Designing a nanobody against a TetR family regulator

The target is a TetR family transcriptional regulator from Actinomycetota: MRTPQQERSRATQQRLLDATVECLIEHGWSGTTTTLVAEKAGVSRGAQLHHYPTKAALVLAAVEHLAGRRAAEIRAEAASLPVRRLDRIVALLATAFTGPLYVAALEVWVAARTDPPLRAALVPLEARVGRELHRLAVDLLGADETQPGVRETVQATLDLLRGLGVANLLSDDGPRRRRILATWTANLATVLRPA

The starting nanobody, numbered sequentially along its chain: EVQLLESGGGLVQPGGSLRLSCAASGRTDGIYRMAWFRQAPGKERELVSEIYGLGPIFYADSVKGRFTISRDNSKNTLYLQMNSLKPEDTAVYYCNARESHWWGPTTYWGQGTLVTVSS

Predicted starting complex, target first:
């Protein structure tokens, strides 16, 4: 059971992480500073430094925290569906690759390409988040990965959704994406054995 | 914060058509799904149609083939084209949006627009 001081500390951490994502979306990686984040979060510089002493620590913690929250939200939404069909599950999984969290993750990923310390910290984060997202997809699709090709098909599904999310950033061609997803869902049905 | 404003409701004869609009304003970049719901007198609110940000569209069985949802992102407006209207389509129609904020999910509702289908 957490003490009142531990609860205030978690609340401060959460405010800092949420403000970080907002800054990344508004200002990009290069425009985000720990000072700006502390101001947006309504947190003192001392408290910010205590919890997350560097920009990289702050940003990576923010990305992982919010990715976990988004995964939990998708799982909850899937549980509330009146009819669970592959096309609805694919649509829900696709929401992981849209919106402010996705934009923030892309900004960090691109920045890491030319920032070796950031890249070294990001690689293990990406592995953890990737495993969680894969598990989410397996659970929601009802996939039996002991069957040949199923694991790779789940991986391919997530890669397709990620690519459609990138395409969506610059052009809004919903009908095209709908046709692609419908075709892919039919392929999924021939490979997957929903539980 | 997002505000939703519906319009286009009215009285129409069976077999007629109506087009509902829902204008979204405010901070809309986090919306990943928009939807139309309806509530007939004495019944629970039910999903009519929804459209996801990447494009997937879904319809309730009772309206498939008669209703078409669409979205104009340049105007931040959601539409519902309702054709071949039946008396059982009589309801208050609500616009709905779901957003993933960095502090958690938020759902927004409009105030509703009345559709009456009667002779």
């Amino acid at each position: 059971m957490r003490t009142p001081q531990q609860e205030r500390s978690r609340a401060t951490q959460q405010r800092l992480l949420d403000a970080t994502v907002e800054c990344l979306i508004e200002h990009g990686w290069s425009g985000t500073t720990t000072t700006l984040v502390a101001e947006k979060a309504g947190v003192s510089r001392g408290a910010q430094l205590h919890h997350y002493p560097t920009k990289a620590a702050l940003v990576l913690a923010a990305v992982e925290h919010l990715a976990g929250r988004r995964a939990a939200e998708i799982r909850a939404e899937a549980a509330s569906l009146p009819v669970r069909r592959l096309d609805r599950i694919v649509a829900l999984l696709a929401t992981a690759f849209t919106g402010p969290l996705y934009v923030a993750a892309l900004e960090v990923w691109v920045a890491a390409r030319t920032d070796p310390p950031l890249r070294a910290a990001l690689v293990p984060l990406e592995a953890r988040v990737g495993r969680e997202l894969h598990r989410l997809a397996v659970d929601l699709l009802g996939a039996d990965e002991t069957q040949p090709g199923v694991r790779e098909t789940v991986q391919a599904t997530l890669d397709l959704l990620r690519g459609l999310g990138v395409a969506n950033l610059l052009s809004d061609d919903g009908p095209r994406r709908r046709r692609i997803l419908a075709t892919w869902t039919a392929n999924l049905a021939t490979v997957l054995r929903p539980a | 914060e997002v505000q939703l404003l519906e319009s286009g409701g009215g009285l129409v004869q069976p077999g007629g058509s109506l087009r509902l609009s829902c204008a979204a304003s405010g901070r809309t970049d986090g919306i990943y799904r928009m939807a139309w719901f309806r509530q007939a007198p004495g019944k629970e609110r039910e999903l009519v149609s929804e459209i996801y940000g990447l494009g997937p569209i879904f319809y309730a069985d009772s309206v498939k083939g008669r209703f078409t949802i669409s979205r104009d992102n340049s105007k931040n407006t959601l539409y519902l084209q309702m054709n071949s209207l039946k008396p059982e389509d009589t309801a208050v129609y609500y616009c709905n949006a779901r957003e993933s904020h960095w502090w958690g999910p938020t759902t927004y509702w409009g105030q509703g627009t009345l559709v009456t289908v009667s002779s």

All structures and binding outcomes here are computational estimates, and none has been measured in an experiment.

Mutant 1. Two CDR3 substitutions come together, W to L at position 102 and W to G at position 103. The predicted effect is positive. The binder's W102 lies against the target's D18, V21, E22 and L66, with a backbone hydrogen bond to R69. Leucine keeps all of this except the L66 contact, while position 103 only grazes R69 both before and after. Two bulky rings may be more than this stretch of loop needs, but the contacts show no obvious gain, and neither substitution can be credited alone. This mutant becomes the working design.

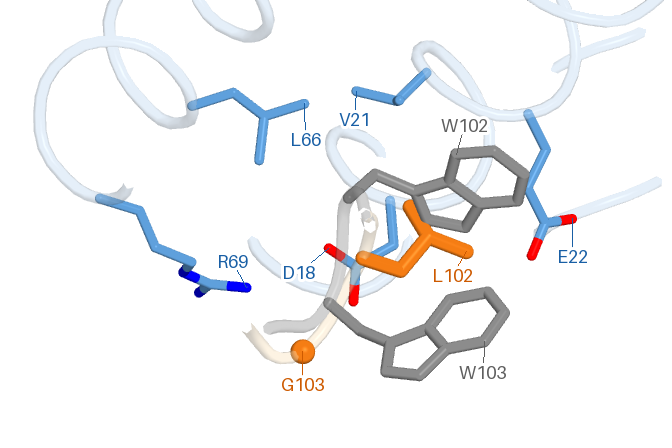
W to L at position 102 and W to G at position 103 beside the target's D18, V21, E22, L66 and R69, with old side chains in gray, new ones in orange and target residues in blue. Dashes in these pictures mark polar contacts in a single prediction; only those that persist from model to model count as bonds in the text.

Mutant 2. Changing I to T at position 57, in CDR2, leaves the ranking about where it was. Both side chains rest against the target's R178, and the binder's framework residue N73 picks up a backbone hydrogen bond to the target's D172. Threonine is branched like isoleucine but smaller and more polar, so this contact seems not to require a fully hydrophobic residue. The working design keeps isoleucine.

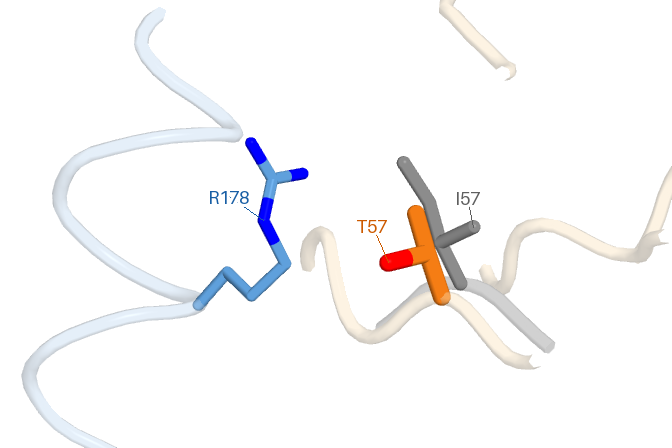
I to T at position 57, next to the target's R178.

Mutant 3. Next door, the substitution is F to N at position 58, and the predicted loss is large. The phenylalanine sits against the target's D87, R88 and A91, where its flat ring can cover the small alanine and the carbon portions of the charged side chains. With asparagine, the nanobody has no reliable modelled placement on the target, so there are no new contacts to inspect. A short, polar amide probably cannot replace that broad nonpolar surface. F58 stays.

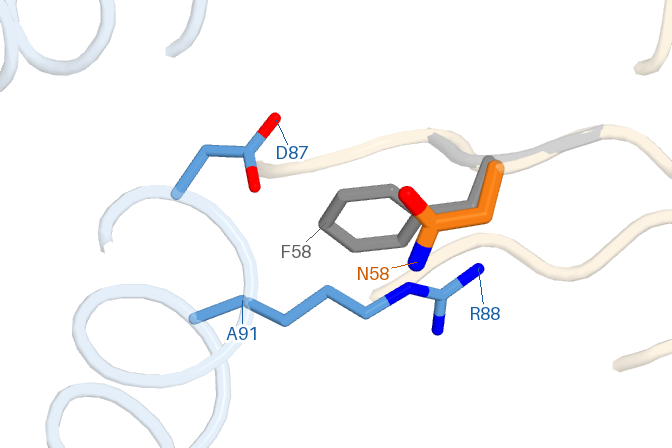
F to N at position 58, with the mutant laid onto the earlier design's pose near the target's D87, R88 and A91.

Mutant 4. This one pairs G to Q at position 55, in CDR2, with S to Y at position 100, in CDR3. It ranks far worse. In the working design, G55 makes a backbone hydrogen bond to the target's R178, while S100 touches the target's R70 and hydrogen-bonds to E73. The mutant yields no dependable pose. Glutamine might disturb a turn that relies on glycine's flexibility, or tyrosine might be too large for the serine's space. Either could be responsible, and both are dropped.

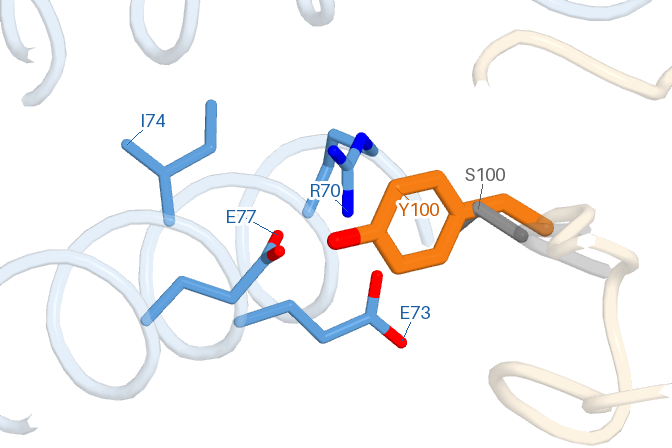
S to Y at position 100, with the mutant superimposed on the earlier design's pose beside the target's R70, E73, I74 and E77.

Mutant 5. With D to I at position 29, in CDR1, and I to G at position 51, in CDR2, the modelled interface deteriorates sharply. The binder's D29 only brushes the target's G99 and P100, and I51 has no consistent contact with the target, yet the mutant cannot be placed with confidence. The contacts do not explain this. Position 51 usually points into a nanobody's core, so glycine there might undermine the support for CDR2, though the pair leaves the cause open. Neither substitution is kept.

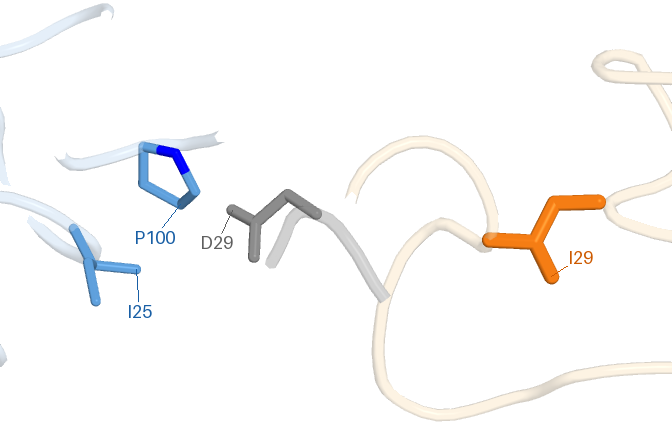
D to I at position 29, with the mutant laid onto the earlier design's pose near the target's I25 and P100.

Mutant 6. Here D to E at position 29 accompanies L to V at position 54, and the predicted effect is negative. The binder's L54 reaches the target's A94, T98, L164 and N168. Valine, shorter by a carbon, retains only A94 among these, along with the backbone hydrogen bond to R177. Meanwhile E29 loses the aspartate's faint contact with the target, and the binder's R33 gains a salt bridge to the target's E77. Poorer filling of the pocket around position 54 is a plausible cause, although the glutamate may contribute. The working design is unchanged.

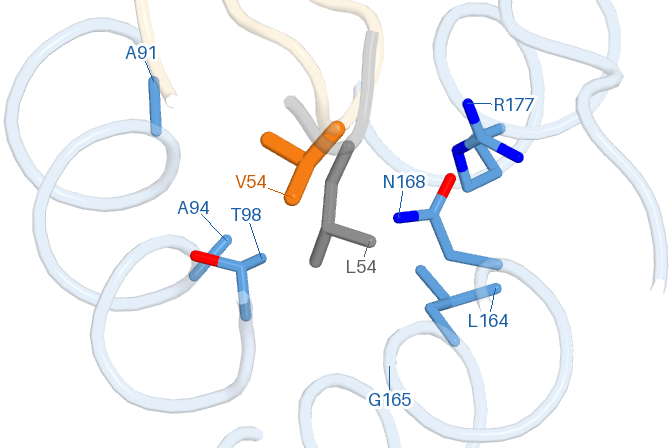
L to V at position 54, among the target's A91, A94, T98, L164, G165, N168 and R177.

Mutant 7. Back in CDR3, G to R at position 104 brings a predicted gain. Glycine makes only glancing contact with the target's R69 and E73. Arginine forms a salt bridge with the target's D18, lies along R69 and makes a backbone hydrogen bond to E73. It also puts a positive charge close to that of R69, but the added contacts apparently outweigh the repulsion, perhaps helped by the acidic residues nearby. R104 joins the working design.

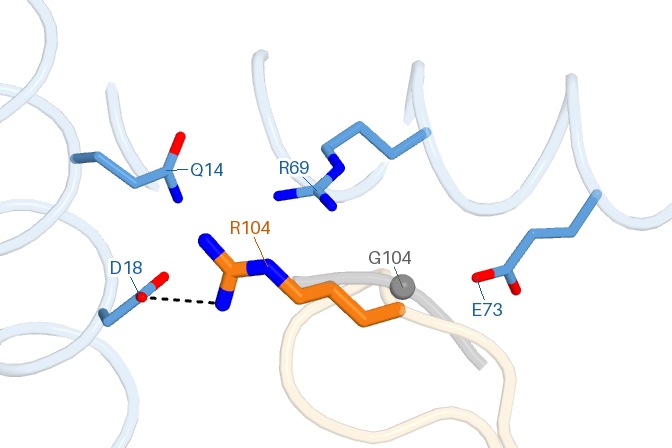
G to R at position 104, with the target's Q14, D18, R69 and E73.

Mutant 8. Combining F to G at position 58 with G to E at position 103 gives a large predicted loss. Glycine removes the ring that covers the target's D87, R88 and A91, and glutamate adds a negative charge at a position that lightly touches the target's R69 and E73. No trustworthy pose emerges. Losing the ring could be enough, judging by mutant 3, so this says little about glutamate itself. Both substitutions are set aside.

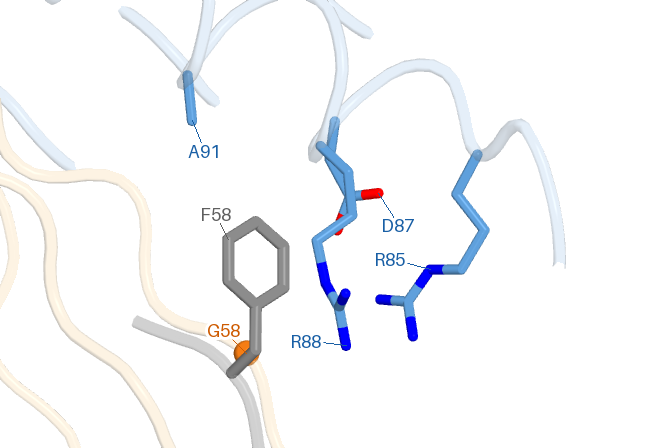
F to G at position 58, beside the target's R85, D87, R88 and A91.

Mutant 9. The substitution is P to T at position 105, in CDR3, and the modelled interface improves. Proline simply leans against the target's E73, whereas threonine hydrogen-bonds to it through both backbone and side chain. This suits a carboxylate, since threonine has a backbone NH and a hydroxyl to donate and proline has neither. Other contacts shift too: the binder's D29 settles against the target's P100, L102 leaves E22, and R104 gives up its salt bridge to D18 and its packing against R69. The bonds to E73 seem to be worth that trade, and T105 is carried forward.

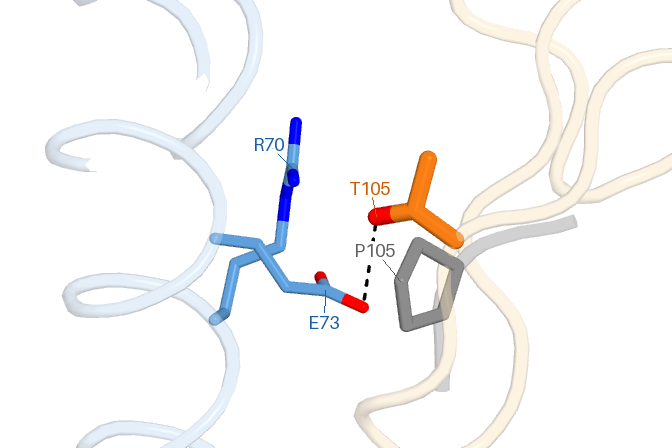
P to T at position 105, near the target's R70 and E73.

Mutant 10. Replacing G with S at position 103 has no clear predicted effect. Where glycine skims the target's L66, R69 and E73, serine hydrogen-bonds to the backbone of L66 and nestles against L66, R69 and R70. The binder's Y52 and L102 also gain contacts with the target's T95 and E22, respectively. There is evidently room for a small polar side chain, but the extra contacts bring no better ranking, for reasons the structure does not reveal. The working design retains glycine.

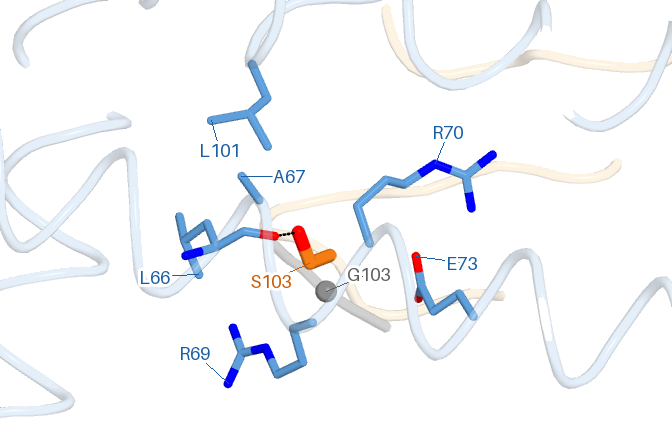
G to S at position 103, surrounded by the target's L66, A67, R69, R70, E73 and L101.

Mutant 11. In CDR1, Y to L at position 32 ranks worse. The tyrosine spans the target's R70, E77 and T95 and hydrogen-bonds to E77, while leucine reaches only T95. The loss spreads to CDR3, where S100 lets go of the target's R70 and E73, and R104 loses its backbone bond to E73. Added packing by the binder's Y52 and L102 does not compensate. Tyrosine's ring and hydroxyl appear to suit this charged patch and may also help position the neighboring loop, so Y32 stays.

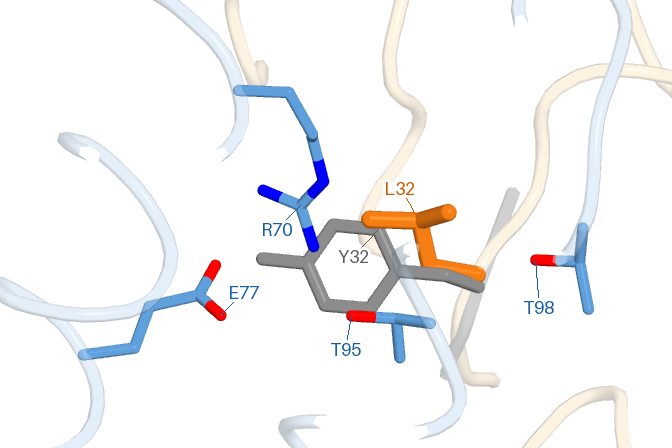
Y to L at position 32, with the target's R70, E77, T95 and T98.

Mutant 12. The CDR3 pair L to R at position 102 and G to D at position 103 makes the modelled interface much worse. Arginine forms a salt bridge with the target's D18 but loses leucine's contact with V21 and its backbone hydrogen bond to R69. Aspartate rests against R69 without forming a salt bridge. Elsewhere, the binder's D29 leaves the target's P100 and Y52 gains T95. Trading nonpolar contact for charges that are costly to strip of water may explain the result, though the two substitutions cannot be separated. Neither is adopted.

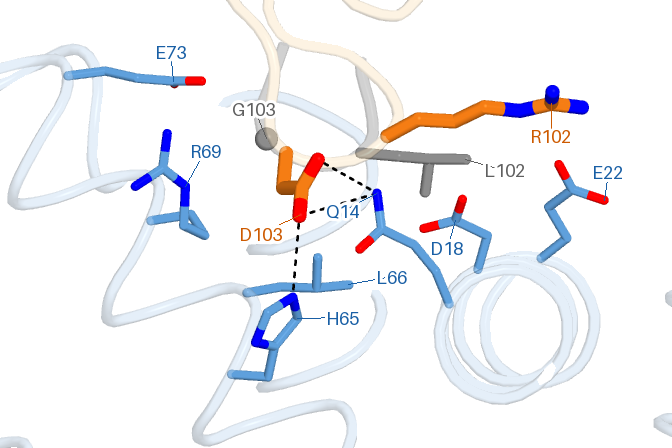
L to R at position 102 and G to D at position 103, near the target's Q14, D18, E22, H65, L66, R69 and E73.

Mutant 13. For R to K at position 33, in CDR1, the predicted effect is neutral. Arginine only just reaches the target's E77, while lysine forms a salt bridge with it, and the binder's Y52 again picks up the target's T95. Since the binder's Y32 and R98 already engage E77, another partner may have little to add. The working design keeps R33.

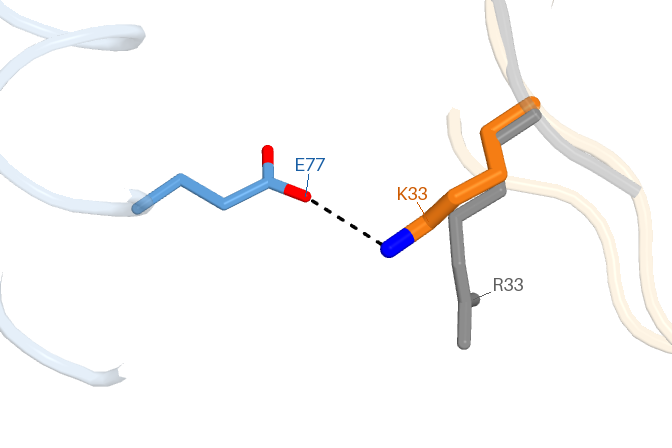
R to K at position 33, beside the target's E77.

Mutant 14. F to N at position 58 is tried again, now with R104 and T105 in place, and it ranks far worse. As before, removing the ring from the target's D87, R88 and A91 leaves the nanobody without a credible pose. The revised CDR3 apparently cannot make up for this loss in CDR2, and phenylalanine remains.

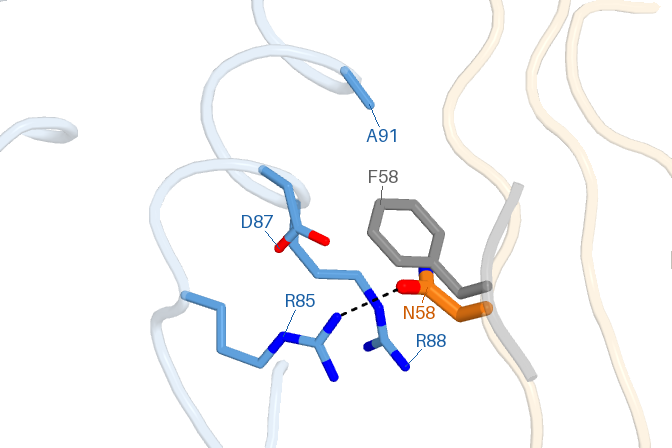
F to N at position 58, with the target's R85, D87, R88 and A91.

Mutant 15. Two CDR2 substitutions, I to L at position 57 and F to L at position 58, produce a large predicted loss. L57 still meets the target's R178, but L58 holds only R88, losing D87 and A91. The loop's other contacts rearrange: L54 loses its backbone bond to the target's R177, P56 trades the target's L181 for D87, and Y52 gains a hydrogen bond to the target's E77. Taken with the other substitutions at position 58, this suggests that the ring's size and shape matter as well as its hydrophobicity, although L57 may share the blame. The mutant is not kept.

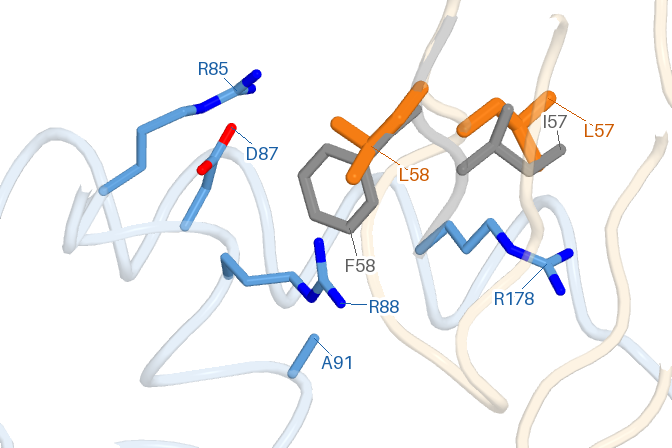
I to L at position 57 and F to L at position 58, beside the target's R85, D87, R88, A91 and R178.

The best design overall is mutant 9, which carries L102, G103, R104 and T105. It ranks far better than the starting nanobody, and its interface is predicted with confidence: EVQLLESGGGLVQPGGSLRLSCAASGRTDGIYRMAWFRQAPGKERELVSEIYGLGPIFYADSVKGRFTISRDNSKNTLYLQMNSLKPEDTAVYYCNARESHLGRTTTYWGQGTLVTVSS

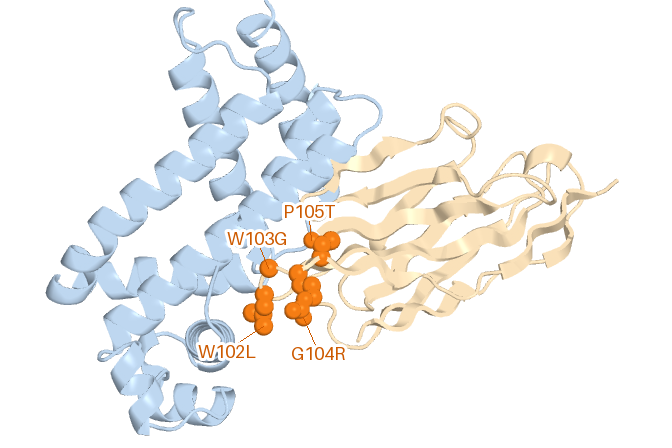
The whole final complex, with the target in pale blue, the binder in pale orange and the side chains that differ from the start as orange spheres.

So what does this target want from a binder? In CDR2, the predictions favor phenylalanine at position 58, over the target's D87, R88 and A91, and probably a side chain with leucine's reach at position 54, by A94, T98, L164 and N168. Backbone bonds from L54 and G55 to the target's R177 and R178 accompany this packing, and position 57 accepts isoleucine or threonine. The binder's E50, Y52, P56 and N73 also contribute contacts, but their preferences are untested.

Along the target's helix bearing R69, R70, E73 and E77, the predictions favor hydrogen-bond donors. The binder's Y32 and R98 engage E77, while S100, T105 and the backbone of R104 converge on E73. Arginine ranks above glycine at position 104, although its salt bridge to the target's D18 is absent from the final model. Leucine at 102, against the target's V21, does well alongside a small glycine or serine at 103.

The predictions argue against giving up the rings at 32 and 58. With less certainty, because these substitutions come in pairs, they also discourage shortening L54, hollowing out I51, enlarging G55 or S100, and placing charges at 102 and 103. An extra salt bridge or hydrogen bond does not guarantee a predicted gain, least of all when it costs existing packing.